Interviewer: What surface of the target does this nanobody cover?

Designer: A largely hydrophobic patch of helices and flanking loops on a DUF3349 domain-containing protein from Lysobacter capsici.

Interviewer: The target sequence is: MTSSDLPDHLRGTAELVARAYPHGIPAADYLPLLSVLAEHMSQSNLALLADVWSNHEGSGYNDVLRVLSDPAPSSAVRDRLDAAGFAQWVEQP

The starting nanobody, numbered sequentially rather than by an antibody scheme, is: QLQLVESGGGLVQAGGSMRLSCAASRNIDDLLVGWHRQAPGKQRELVAKIFIAWINYADSVKGRFTISRDNTKNTVYLQMNSLKVEDTAVYYCAATDLRERTTYWGQGTQVTVSS

How is each candidate judged?

Designer: Against the running best, on which it is built. Structures and outcomes alike are computed, not measured in an assay.

Interviewer: The binder's Arg101, in CDR3, grazes target Leu48. Is the R101D variant a stronger binder than the start, or a weaker one?

Designer: A weaker one, as predicted. It has no reliable pose, and so faint an original contact doesn't explain the loss.

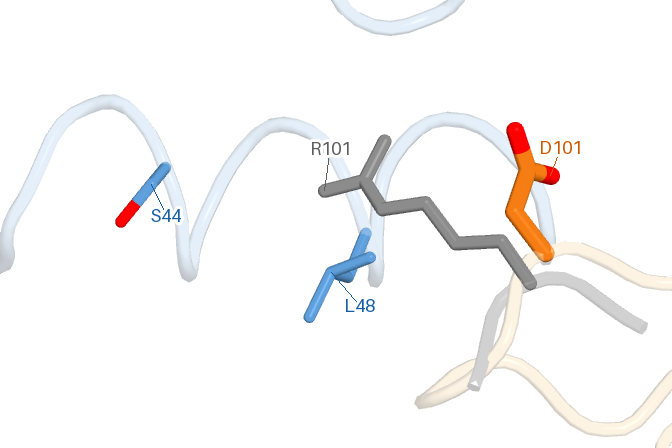
R101D beside target Ser44 and Leu48, with the old side chain gray, the new one orange and target residues blue. Dashes in these pictures mark polar contacts in a single prediction; the text counts only contacts that most of the models share.

Interviewer: The binder's Lys49 hydrogen-bonds to the backbone of target Val52 and Ser54, Ile52 rests against target Arg11, and Arg101 skims target Leu48. With K49Y/I52D/R101L, is binding tightened or loosened?

Designer: Loosened, by the look of the prediction, with no dependable pose. Losing the lysine's hydrogen bonds may contribute, but the mutations can't be separated.

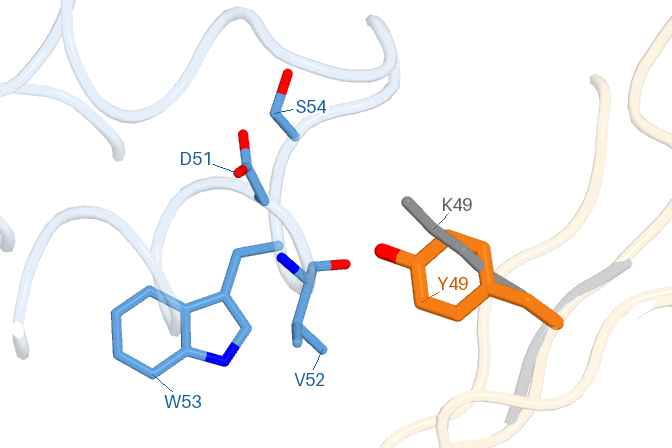
K49Y, overlaid on the earlier pose, with target Asp51, Val52, Trp53 and Ser54.

Interviewer: R101W puts an aromatic ring at that marginal contact with target Leu48. What's its effect on binding?

Designer: Negative, in the prediction, and the placement is uncertain. Both aspartate and tryptophan fare worse, so arginine may supply something the contacts don't reveal.

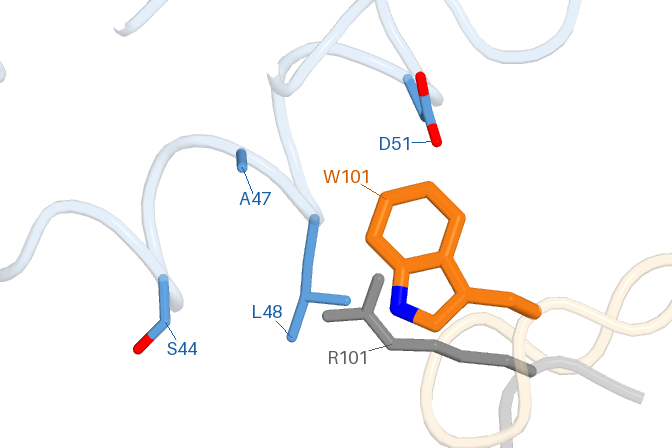
R101W with target Ser44, Ala47, Leu48 and Asp51.

Interviewer: The binder's Asp30 forms a salt bridge with target Arg11, bonds to Leu6's backbone and sits against the like-charged Asp5. Its Trp54 covers target Gly24, Ile25, Val52 and Trp53, and its Arg99 lies on target Leu6 and Pro7. Is D30N/W54Q/R99W likely to harm binding?

Designer: No, it's predicted to be neutral. Asn30 hydrogen-bonds to target Arg11, Gln54 only brushes its surroundings, Trp99 meets target Pro7 and Leu48, and binder Leu32 reaches target Val52. Gains may offset losses.

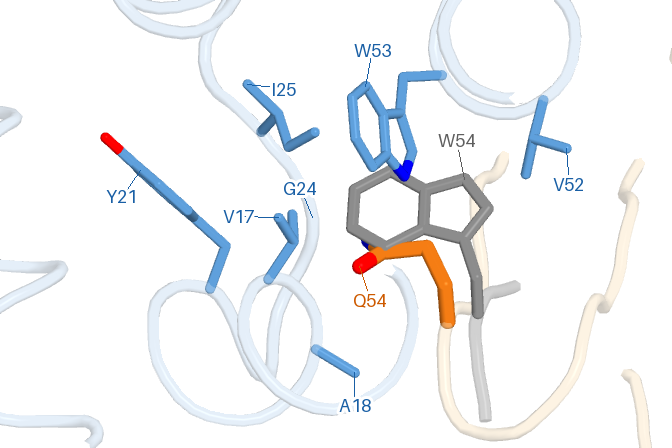
W54Q among target Val17, Ala18, Tyr21, Gly24, Ile25, Val52 and Trp53.

Interviewer: R99G removes the side chain lying on target Leu6 and Pro7. A stronger binder, or a weaker one?

Designer: Neither; modelled binding is equivalent. Gly99 makes no lasting contact, while binder Leu32 picks up target Val52. The arginine seems dispensable.

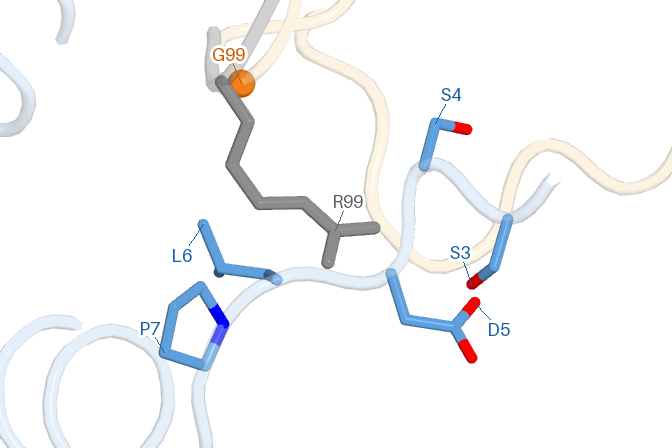
R99G beside the target stretch from Ser3 to Pro7.

Interviewer: The binder's Phe51 nestles against target Leu6, Ala14 and Val52, its Ile52 against Arg11, and its Arg99 against Leu6 and Pro7. Does F51S/I52P/R99Y tighten or loosen binding?

Designer: The prediction is looser binding, without a trustworthy pose. Serine gives up hydrophobic bulk and proline may distort CDR2, though neither is isolated here.

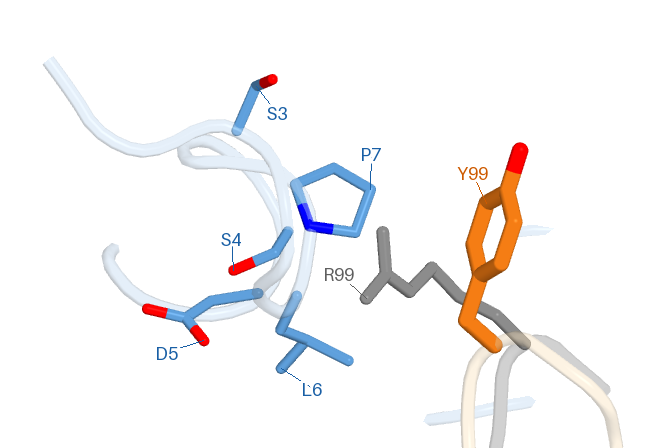
R99Y, overlaid on the earlier pose, with target Ser3 through Pro7.

Interviewer: I52D alone puts an acid in place of the isoleucine touching target Arg11. Its effect?

Designer: Positive, as computed, so it replaces the start as the running best. Asp52 has no stable contact, so a salt bridge can't be credited. The pose shifts: binder Leu32 and Lys49 engage target Asp51, and binder Leu46 meets target Asn55, while some contacts with target Val52 and Gly24 go. The gain may come from this resettling.

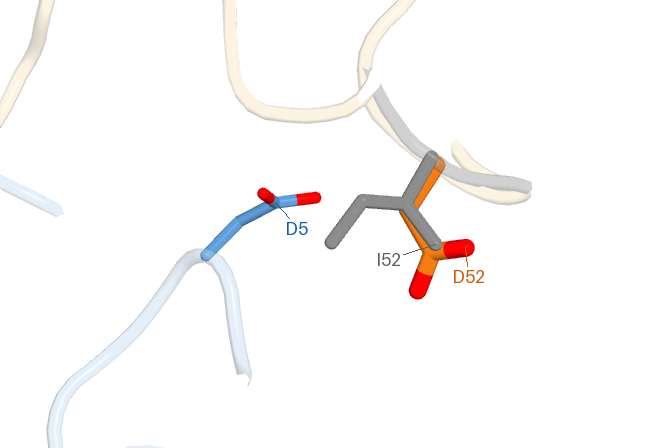
I52D with target Asp5, the old binder overlaid on the new pose.

Interviewer: Now the binder's Lys49 bonds to target Asp51 and Ser54, its Trp54 covers target Val17, Ala18, Ile25, Val52 and Trp53, and its Leu98 grazes target Leu48 and Val52. Is K49A/W54V/L98M likely to be harmful?

Designer: Yes, predicted binding falls sharply, and no convincing pose emerges. Removing both the lysine's hydrogen bonds and the broad ring is a plausible cause.

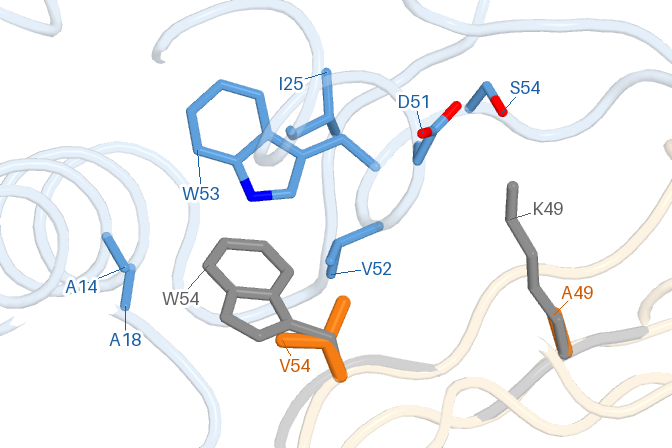
W54V and K49A, overlaid on the earlier pose, with target Ala14, Ala18, Ile25 and Asp51 through Ser54.

Interviewer: The binder's Leu31 and Asp52 have no regular partners, while Arg99 lies along target Asp5 and Leu6, bonding to the latter's backbone. Is L31F/D52I/R99L stronger than the running best, or weaker?

Designer: Stronger, in the prediction, and it's carried forward. The pose shifts again. Phe31 meets target Ser4, the restored Ile52 meets target Ala14 and Glu15, and Leu99 rests on target Pro7. Binder Asp30 regains target Arg11 and Leu6, while the recent contacts with target Asp51 and Asn55 go. Added nonpolar packing may help, but no single mutation earns the credit.

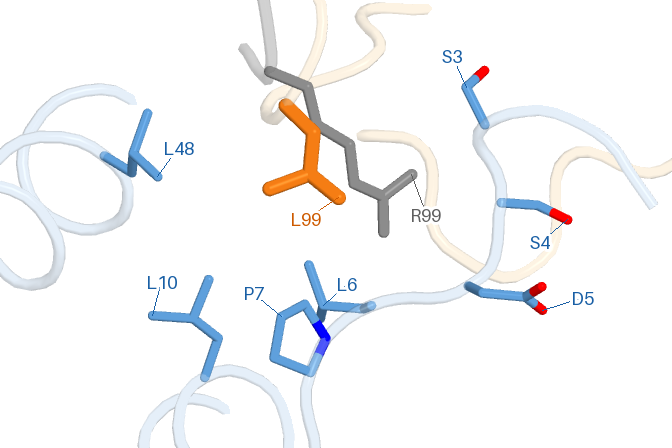
R99L with target Ser3 through Pro7, Leu10 and Leu48.

Interviewer: The binder's Ala53 just reaches target Ala18. With A53V, is binding tightened or loosened?

Designer: Greatly loosened, as modelled. Val53 only skims target Glu15 and Ala18. Binder Phe51 loses target Leu49, Phe31 loses target Ser4, and Ile52 trades target Glu15 for Arg11. A branched side chain here probably unseats its neighbours.

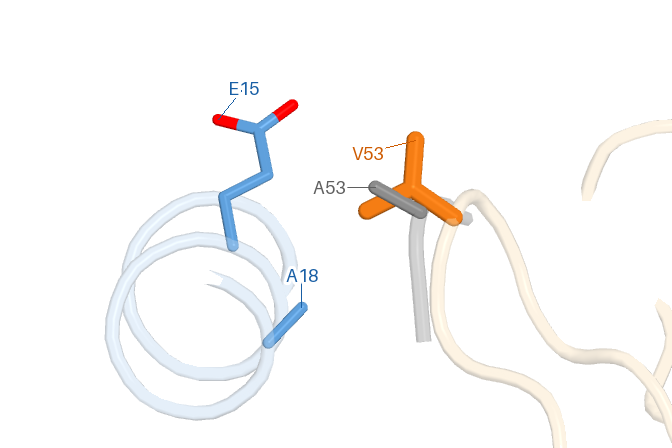
A53V beside target Glu15 and Ala18.

Interviewer: The binder's Glu100 leans on target Ser3. What's the effect of E100N?

Designer: Neutral, by prediction. Asn100 has no persistent contact, and binder Phe31 leaves target Ser4, suggesting that these contacts near the target's N-terminus count for little.

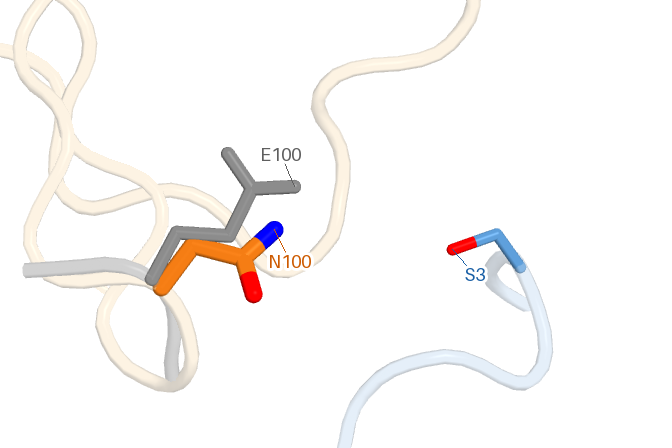
E100N beside target Ser3.

Interviewer: The binder's Arg26, in CDR1, brushes target Thr2 and Ser3. Is R26S likely to be harmful?

Designer: No, it's expected to be neutral, and the running best stays. Ser26 doesn't hold on to the target, but there is probably little to lose at this edge.

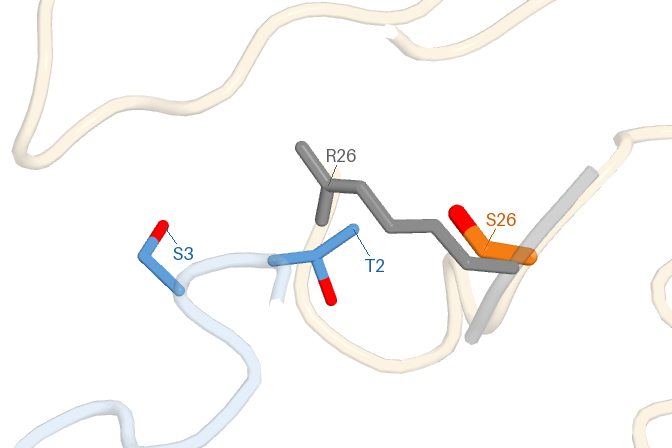
R26S beside target Thr2 and Ser3.

Interviewer: The binder's Leu98 sits against target Leu48 and Val52. Does L98I make a stronger binder or a weaker one?

Designer: A stronger one, as computed, and the new running best. Ile98 keeps target Val52 and touches Leu6 in place of Leu48. Branching nearer the backbone may suit this hydrophobic spot, even though binder Asp30 loses its hydrogen bond to target Leu6 and Phe31 leaves target Ser4.

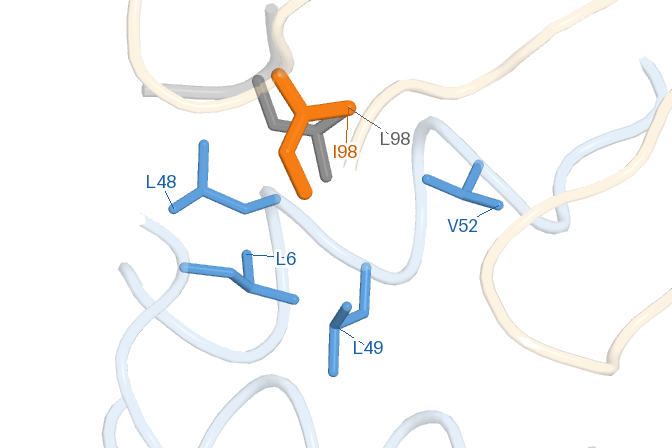
L98I among target Leu6, Leu48, Leu49 and Val52.

Interviewer: The binder's Leu32 also presses on target Val52. With L32Y, is binding tightened or loosened?

Designer: Much loosened, by the look of the model. Tyr32 still touches target Val52, and binder Asp30 recovers its hydrogen bond, but Ile98 loses its hold on that valine. The larger ring may crowd it out.

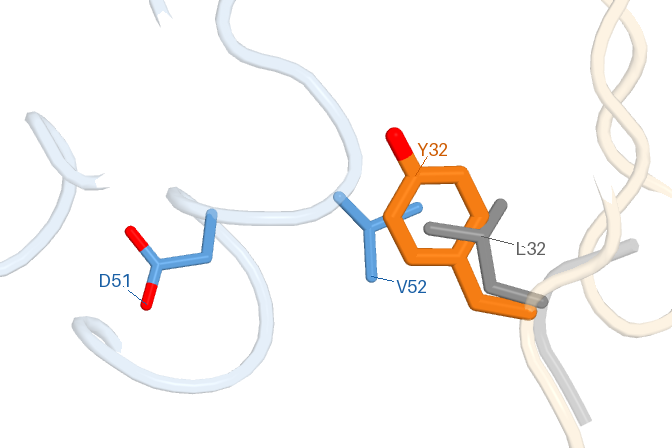
L32Y beside target Asp51 and Val52.

Interviewer: The binder's Asp30 touches target Ser4 and Leu6 and pairs with Arg11. Its Lys49 bonds to the backbone of target Val52 and Ser54, and its Ala53 grazes target Ala18. What's the effect of D30E/K49D/A53S?

Designer: Strongly negative, in the prediction, leaving the pose unresolved. Aspartate can't donate hydrogen bonds to backbone carbonyls as lysine can, so K49D is a suspect, but the other mutations may share the blame.

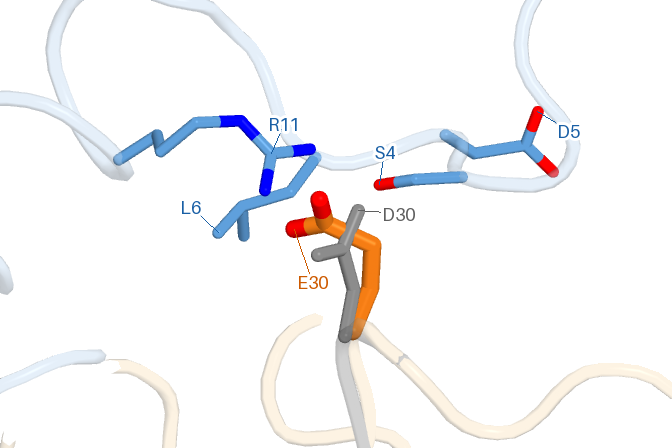
D30E, overlaid on the earlier pose, with target Ser4, Asp5, Leu6 and Arg11.

Interviewer: The binder's Trp54 spans target Ala18, Gly24, Ile25, Val52 and Trp53. Is W54R likely to be harmful?

Designer: Yes, very harmful to predicted binding. Arg54 keeps only target Gly24 and Ile25, and binder Leu32 loses target Val52. A charge probably suits this nonpolar hollow poorly. Uncharged glutamine is tolerated in the earlier candidate, though its companion mutations may compensate.

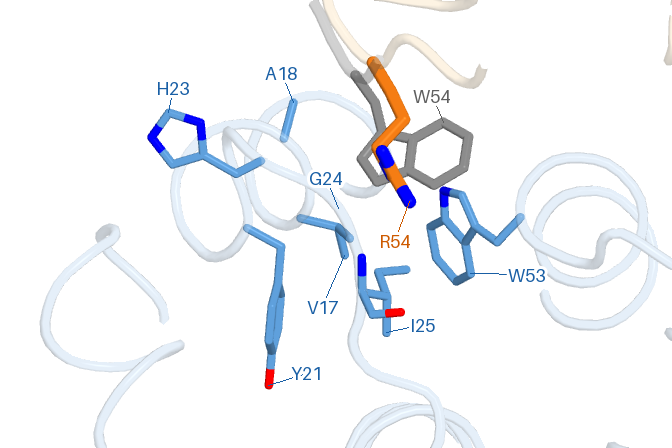
W54R among target Val17, Ala18, Tyr21, His23, Gly24, Ile25 and Trp53.

Interviewer: Which design comes out best overall?

Designer: The one carrying L31F/L98I/R99L, with position 52 back to isoleucine. It has a confidently modelled interface and is predicted to bind far better than the start. Its sequence is: QLQLVESGGGLVQAGGSMRLSCAASRNIDDFLVGWHRQAPGKQRELVAKIFIAWINYADSVKGRFTISRDNTKNTVYLQMNSLKVEDTAVYYCAATDILERTTYWGQGTQVTVSS

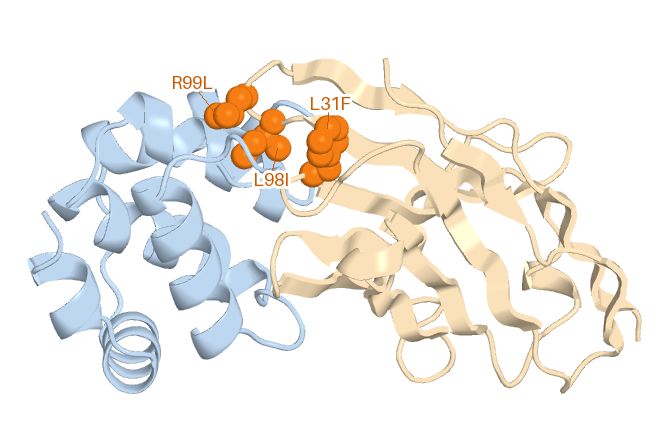
The final complex, target pale blue and binder pale orange, with the L31F/L98I/R99L side chains as orange spheres.

Interviewer: So what does this target want from a binder?

Designer: The predictions favor closely fitted hydrophobic side chains around target Val52, supplied by binder Leu32, Phe51, Trp54 and Ile98. Binder Ile98 and Leu99 also cover target Leu6, though position 99 looks more forgiving, and the best choice at binder position 52 may depend on the pose.

Around that core, they favor keeping the binder's polar anchors: acidic Asp30 opposite target Arg11, Lys49 donating to the backbone of target Val52 and Ser54, and Ile55's backbone bonding to target Gly24. They also favor keeping Arg101, for reasons the contacts leave open.

On the binder, they argue against a bulky ring at 32, branching at 53 and a positive charge at 54. Replacing Lys49 or Phe51 looks risky too, although that evidence comes only from combined mutations.